Engineer: The target is a putative gamma-glutamylcyclotransferase from Dikarya.

Target sequence: MAKQAAVPRPLFIYGTLRALPLLAWALTGDPSNTSVVARLTRPAKVYGYARYSLKGFDYPAVIKHPDASSSVDGYLLDLETVSQRKKLDDFEGETYKVTPALVELQVGSTVEADIYLWDGDIEGLSEEPWELDTFVKERLEDWIDLFEGMELVGEDSDTI

Starting minibinder: MIKKNLRLSEEKQDELLEFFKRFGLDLTREELADLVHEVAKEIGLKDMLKMVREGKIPPGKFEKALRELQAEGVIPKEYKLK

This is the structural model for those sequences.
């Protein structure tokens, strides 16, 4: 049987997963593996979208924006395995909808990727900016502590 | 051939068992594993654990997810939610 290694589409991340200890926990179960996961990231932007705070939550939401020049900064994440992608999909849940997007790398090239768009109630969005540095300084350690004793499984990497 | 999206320590399992008990779900550890998998898939791990840690009833999405899982037979119908 001929096998082609499935490589998931790149994923644009714009929120809490940009915090490397959290990304490391999500992908590997160990928040200290930051250098391993940093290799997967490249600075990037998307246009025609806006990022909002969510009332009562530490994480943001992105939706399409009618102004085509409206942009969201983030990382393009070059996932290596379908298992890594499943872990992030399970982490984010179905409140976000995976949607195709064109992502502009800091170096100027454009990549077809996926983005998690908000699929929940619009009433929860706030015009207050969501900032990664604030999340990292004020909330990240509590989140890492919250996930202690847990590990995302993804796909079973052991074969039949 | 059982697939799970989360691996949980015993301490985390105990925490989650107590959380679900507040919603009328006095689960076994086996039932917990299945339910946690389905709830996390539906609403996302971060939302579920924030609700657990903070003890607050979430916006209606969590309660809707539990009722949908009960209607689908994932949660036995003899459990009285809420």
């Amino acid at each position: 049987m001929a096998k082609q290694a499935a490589v998931p589409r790149p994923l644009f991340i714009y929120g809490t997963l940009r915090a490397l200890p959290l990304l490391a926990w999500a992908l590997t179960g160990d928040p200290s593996n930051t250098s391993v996961v940093a290799r997967l990231t490249r600075p990037a932007k998307v246009y025609g979208y806006a990022r909002y705070s969510l009332k009562g939550f530490d994480y943001p939401a992105v939706i399409k924006h009618p102004d085509a020049s409206s942009s969201v900064d983030g990382y393009l994440l070059d996932l290596e395995t379908v298992s890594q992608r499943k872990k992030l999909d399970d982490f984010e849940g179905e409140t976000y909808k995976v949607t195709p997007a064109l992502v502009e790398l800091q170096v100027g090239s454009t990549v077809e990727a996926d983005i998690y768009l908000w699929d929940g109630d619009i009433e929860g969005l706030s015009e207050e900016p969501w900032e990664l540095d604030t999340f990292v300084k004020e909330r990240l350690e509590d989140w890492i502590d919250l996930f202690e004793g847990m590990e995302l499984v993804g796909e079973d990497s052991d074969t039949i | 051939m059982i697939k799970k999206n989360l691996r949980l320590s015993e301490e985390k399992q105990d925490e989650l068992l107590e959380f679900f008990k507040r919603f009328g779900l006095d689960l076994t550890r086996e039932e917990l594993a299945d339910l946690v998998h389905e709830v996390a898939k539906e609403i996302g791990l971060k939302d579920m654990l924030k609700m657990v840690r903070e003890g607050k009833i979430p916006p209606g999405k969590f309660e809707k997810a539990l009722r949908e899982l009960q209607a689908e037979g994932v949660i036995p119908k003899e459990y009285k939610l809420k």

Analyst: All structures and binding effects here are computed rather than measured, so they may be mistaken.

Engineer: What does arginine 53 to lysine do, in the binder's third helix?

Analyst: Arg53 forms a salt bridge with target Asp145 and rests against Leu146. Predicted binding is essentially unchanged, so the start remains the running best. Lysine keeps only the Leu146 contact, suggesting that this bridge is dispensable.

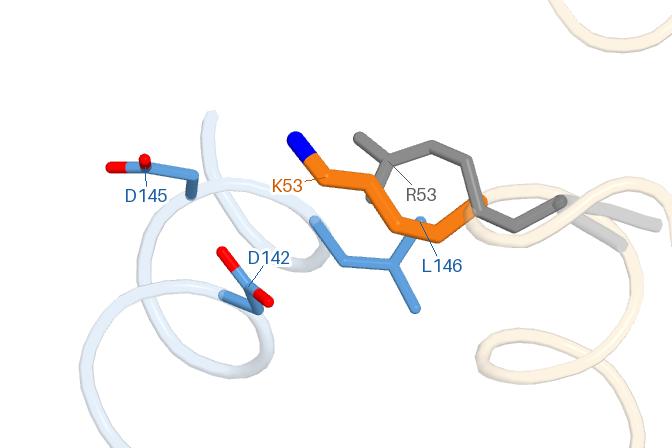
Arginine 53 to lysine, with the old side chain gray, the new one orange, and target Asp142, Asp145 and Leu146 blue. Dashes in these pictures mark polar contacts in a single prediction; the text goes by what most predictions agree on, which may be fewer bonds.

Engineer: And leucine 6 to tryptophan in the binder's strand, with lysine 46 to methionine in its third helix?

Analyst: Leu6 touches target Leu152. Lys46 lies against target Tyr59, Phe91 and Trp143, and makes a salt bridge and hydrogen bond with Glu92. Predicted affinity is lower. No reliable pose emerges; crowding by tryptophan or the missing charge could be responsible.

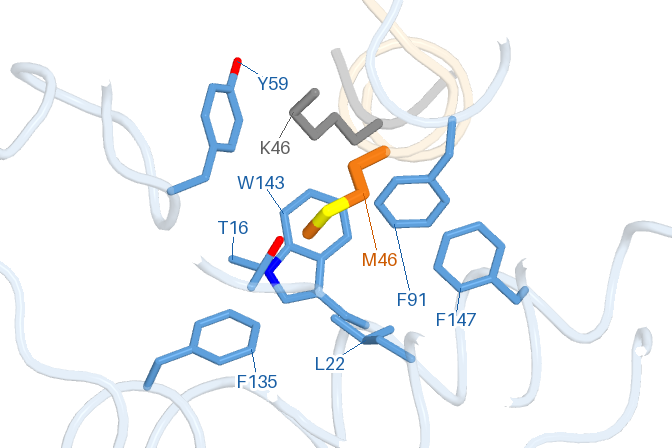
Lysine 46 to methionine, among target Tyr59, Phe91 and Trp143.

Engineer: Next door, aspartate 47 to phenylalanine?

Analyst: Asp47 touches target Phe57 and hydrogen-bonds to Tyr59. This variant is expected to be a much weaker binder. Its placement is uncertain, but a bulky ring may fit poorly where a small polar group sat.

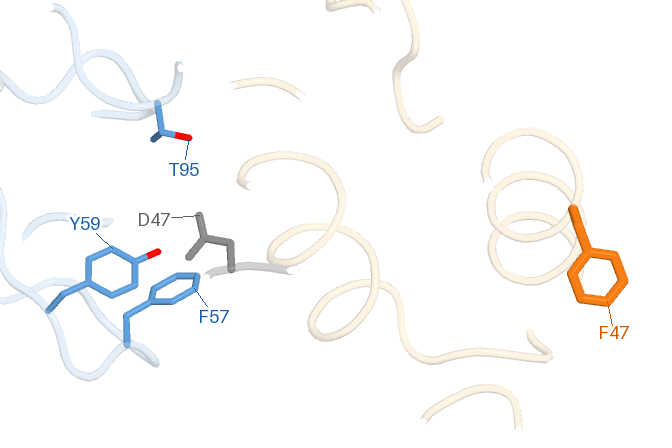
Aspartate 47 to phenylalanine, overlaid on the earlier pose near target Phe57, Tyr59 and Thr95.

Engineer: What about leucine 8 to methionine, in the strand?

Analyst: Leu8 leans on target Met150. Predicted affinity stays about level, and leucine is retained. Methionine makes the same contact, probably because it is similarly sized and hydrophobic.

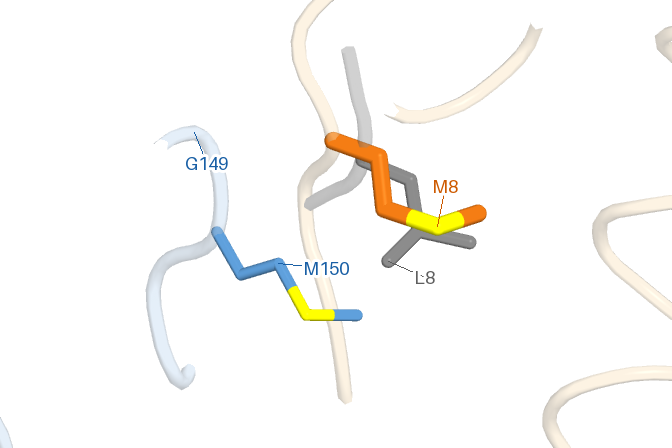
Leucine 8 to methionine, beside target Gly149 and Met150.

Engineer: Lysine 41 to methionine, in the second helix?

Analyst: Lys41 only grazes target Gly93 and Glu94. Predicted binding is sharply reduced. There is no dependable pose, and such light original contacts do not explain the loss.

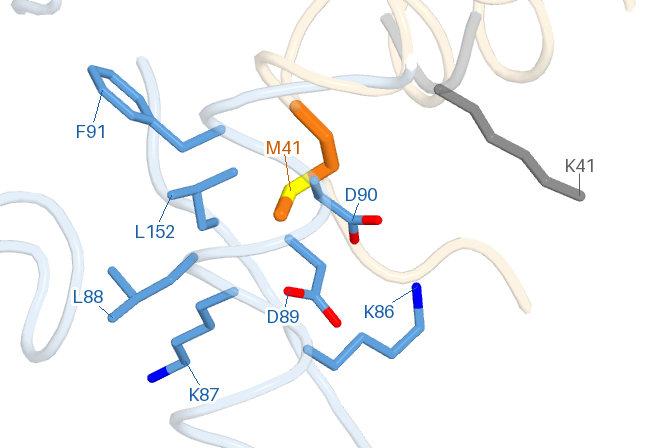
Lysine 41 to methionine, overlaid on the earlier pose near target Asp89, Asp90 and Phe91.

Engineer: How does glycine 44 to leucine fare, in the following loop?

Analyst: Gly44 brushes target Phe91, Glu92 and Gly93. The swap is expected to reduce affinity greatly. The binder cannot be placed confidently; perhaps this turn needs glycine's flexibility or lacks room for a side chain.

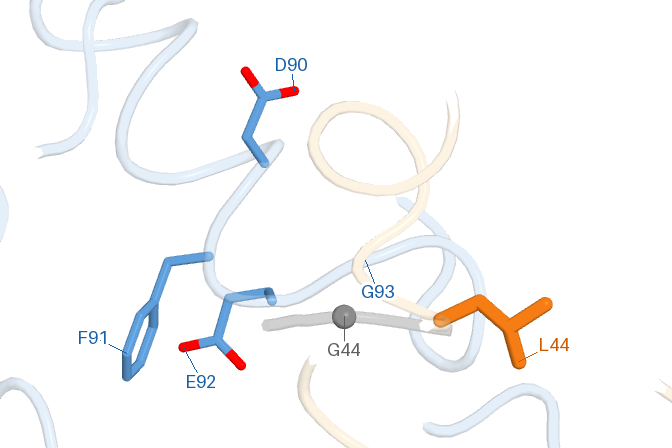
Glycine 44 to leucine, overlaid on the earlier pose near target Asp90 through Gly93.

Engineer: Back in the strand, leucine 8 to histidine?

Analyst: This replaces the leucine against target Met150. Predicted affinity is far lower. The pose is unresolved, but a polar ring plausibly makes a poor partner for that greasy side chain.

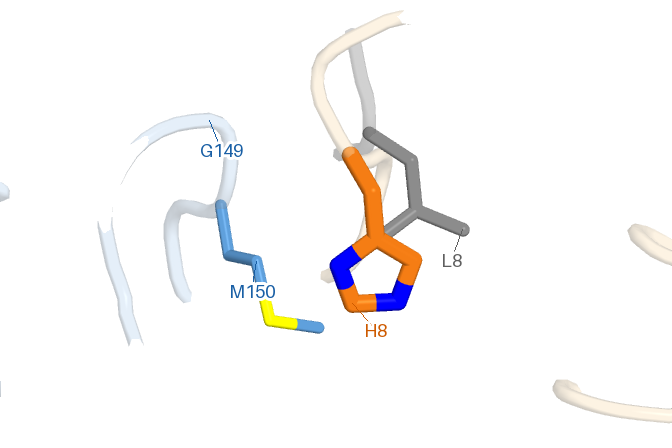
Leucine 8 to histidine, overlaid on the earlier pose near target Gly149 and Met150.

Engineer: What of arginine 7 to lysine in the strand, with lysine 61 to glutamine in the fourth helix?

Analyst: Arg7 holds target Glu151 through a backbone hydrogen bond and a salt bridge, and touches Val153. Lys61 skims target Thr95. Predicted binding is effectively unchanged, and neither swap is kept. Lys7 loses the bridge but retains the backbone bond and both neighbors, while Gln61 has no lasting contact. Backbone pairing may matter more than the bridge.

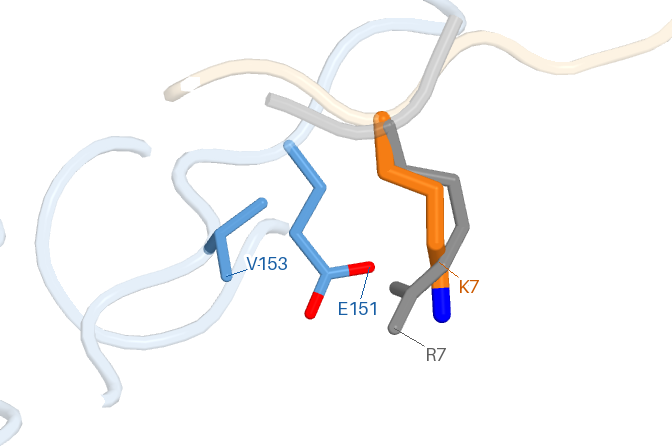
Arginine 7 to lysine, beside target Glu151 and Val153.

Engineer: And leucine 49 to methionine, in the third helix?

Analyst: Leu49 sits on target Leu146, Phe147 and Met150. Predicted binding is greatly improved, making this the running best. Met49 touches the same residues, so its flexible, unbranched chain may simply fit this hydrophobic patch better. Binder Arg53 also shifts its salt bridge from target Asp145 to Asp58, though it nears the like-charged Arg139.

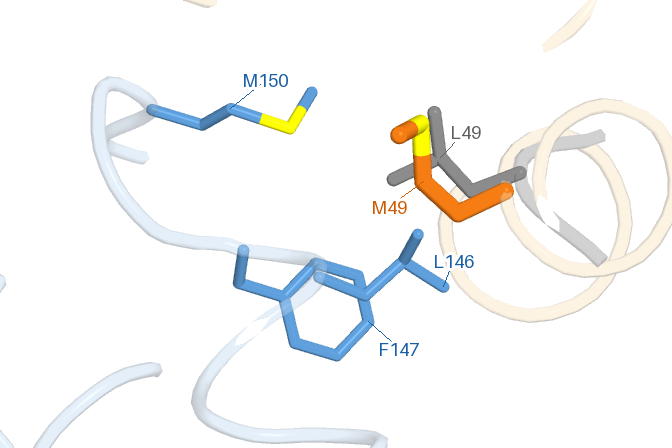
Leucine 49 to methionine, against target Leu146, Phe147 and Met150.

Engineer: With Met49 carried forward, what about lysine 61 to arginine?

Analyst: Lys61 hardly reaches target Thr95. The variant is expected to be a weaker binder. Arginine settles against Thr95, while binder Leu6 loses contact with target Met150, possibly an unfavorable trade.

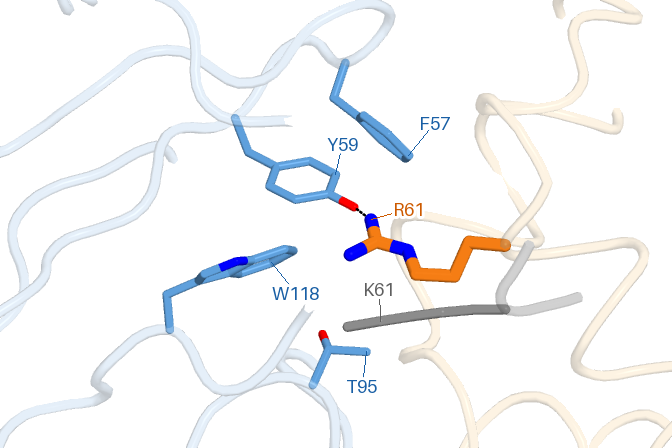
Lysine 61 to arginine, with the earlier binder overlaid on the new pose near target Tyr59 and Thr95.

Engineer: Aspartate 47 to tryptophan?

Analyst: Asp47 still touches and hydrogen-bonds to target Tyr59. Predicted affinity is much lower, with no trustworthy pose. Together with the phenylalanine result, this suggests that large aromatics do not suit the position.

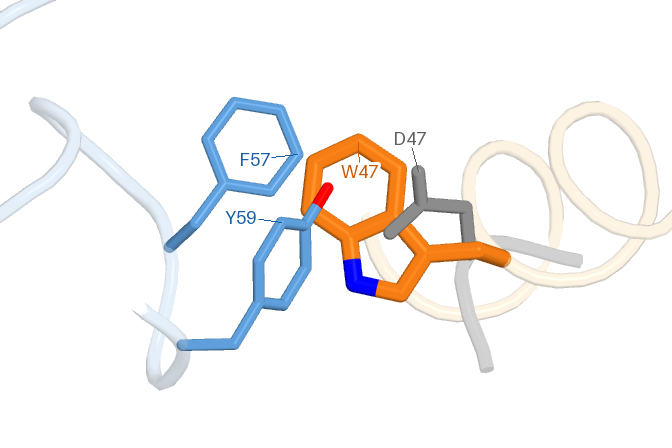
Aspartate 47 to tryptophan, overlaid on the earlier pose near target Phe57 and Tyr59.

Engineer: How about arginine 7 to tyrosine?

Analyst: Arg7 pairs with target Glu151 by backbone and charge, and contacts Val153. Predicted binding is reduced. Tyrosine keeps the backbone bond but loses the bridge and Val153, and binder Leu45 stops packing against target Phe91. Since lysine is tolerated without the bridge, a flexible, positive chain reaching Val153 may be what counts.

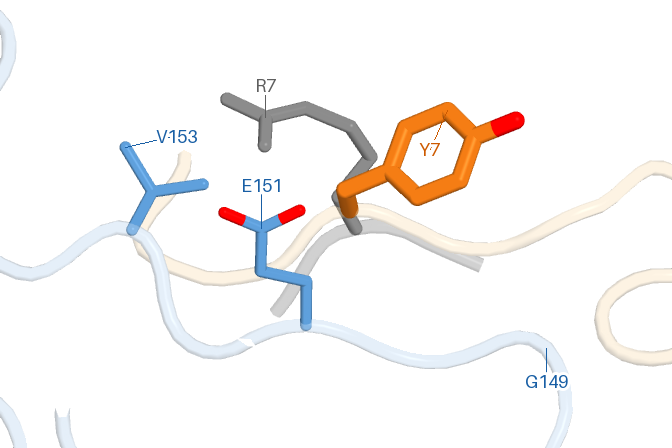
Arginine 7 to tyrosine, beside target Gly149, Glu151 and Val153.

Engineer: What if leucine 8 to histidine comes with leucine 45 to phenylalanine, in the third helix?

Analyst: Leu8 meets target Met150. Leu45 nestles among target Trp25, Phe91, Phe147, Met150 and Leu152, with backbone bonds to Asp90 and Phe91. The pair is expected to reduce affinity severely, and the pose is uncertain. His8 was already damaging alone, so phenylalanine's effect cannot be separated.

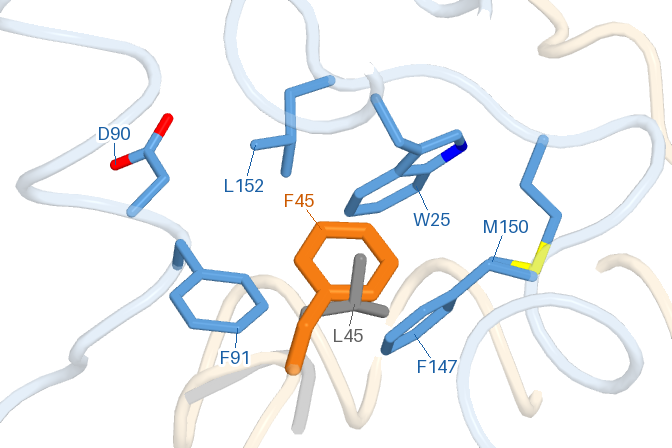
Leucine 45 to phenylalanine, among target Trp25, Phe91, Phe147, Met150 and Leu152.

Engineer: And leucine 8 to phenylalanine?

Analyst: Again the leucine's partner is target Met150. Predicted binding is strongly reduced. Phenylalanine still reaches Met150, but binder Leu45 loses its contact with target Trp25 and its backbone bond to Phe91. A rigid ring here, even a hydrophobic one, may disturb the neighboring interface.

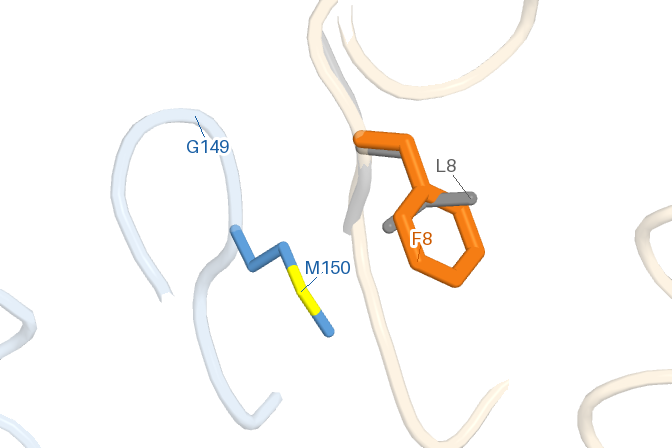
Leucine 8 to phenylalanine, beside target Gly149 and Met150.

Engineer: In the third helix, aspartate 47 to glutamate with lysine 50 to phenylalanine?

Analyst: Asp47 hydrogen-bonds to target Tyr59; Lys50 bonds to the backbone of target Gly56 and touches Phe57. Predicted affinity is higher, and both swaps join the running best. Glu47 only brushes target Tyr59 and Thr95, whereas Phe50 spreads across Gly56, Phe57, Asp58, Tyr59 and Trp143. Aromatic packing is a plausible reason, though neither swap is tested alone.

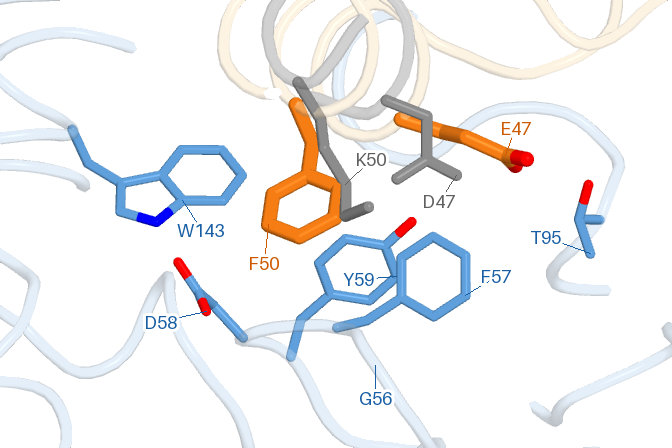
Aspartate 47 to glutamate and lysine 50 to phenylalanine, near target Phe57, Tyr59, Thr95 and Trp143.

Engineer: What about lysine 12 to histidine in the first helix, with methionine 49 to isoleucine?

Analyst: Lys12 hydrogen-bonds to the target backbone at Leu146 and Glu148 and touches Gly149 and Met150. Met49 covers target Leu146, Phe147 and Met150. A far weaker binder is expected. His12 keeps only Glu148 and Met150, Ile49 retains the same partners, and binder Arg53 loses its bridge to target Asp58. Histidine's shorter reach, isoleucine's branching or both could be responsible.

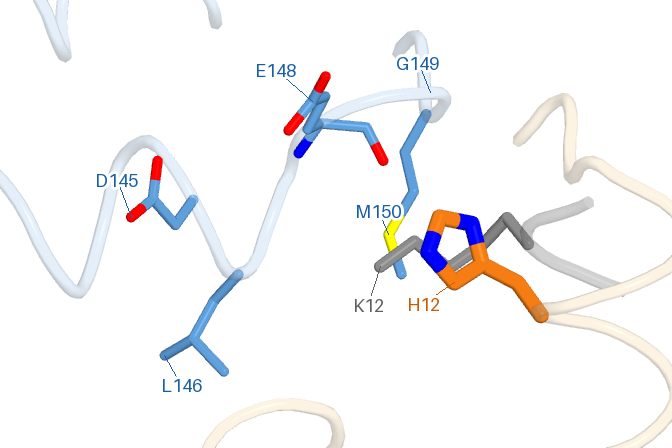
Lysine 12 to histidine, near target Leu146, Glu148, Gly149 and Met150.

Engineer: Alanine 40 to valine, in the second helix?

Analyst: Ala40 makes glancing contact with target Asp90. The swap is expected to enhance affinity and is kept. Valine rests against Asp90, and binder Leu45 gains contact with target Met150, so the added bulk probably fills a small gap.

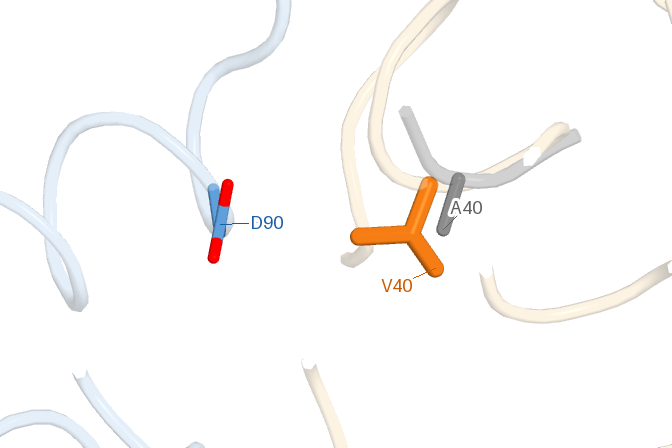
Alanine 40 to valine, beside target Asp90.

Engineer: Which variant is best overall?

Analyst: The one carrying Val40, Glu47, Met49 and Phe50. Its predicted affinity is far higher than the start's, and its interface is modelled confidently.

Final sequence: MIKKNLRLSEEKQDELLEFFKRFGLDLTREELADLVHEVVKEIGLKEMMFMVREGKIPPGKFEKALRELQAEGVIPKEYKLK

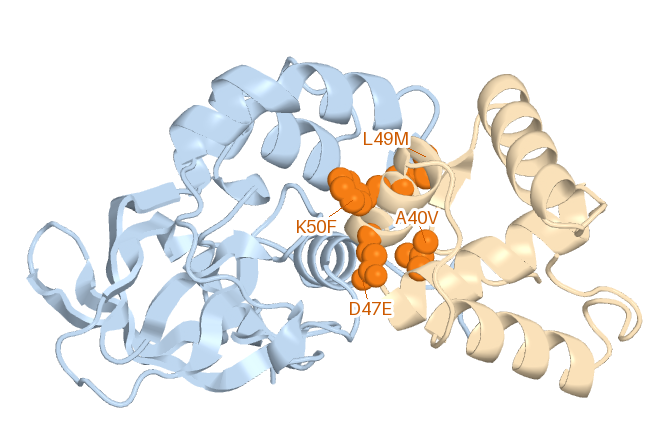
The final complex, with the target pale blue, the binder pale orange and the changed side chains as orange spheres.

Engineer: So what does this target want from a binder?

Analyst: The predictions favor a hydrophobic center, with binder Leu45 and a flexible Met49 covering the patch around target Phe147 and Met150. Beside it, binder Lys46 lies along aromatic rings and pairs with target Glu92. Phe50, accompanied by Glu47, covers the target surface around Tyr59 and Trp143, and a compact Val40 meets target Asp90.

They also favor backbone pairing between the binder's strand region and target Gly149, Glu151 and Val153, with arginine or lysine at binder position 7, leucine or methionine at 8, and Lys12 reaching the target backbone. On the binder, they argue against rings at 7, 8 and 47, methionine at 41, leucine in place of Gly44, and arginine at 61.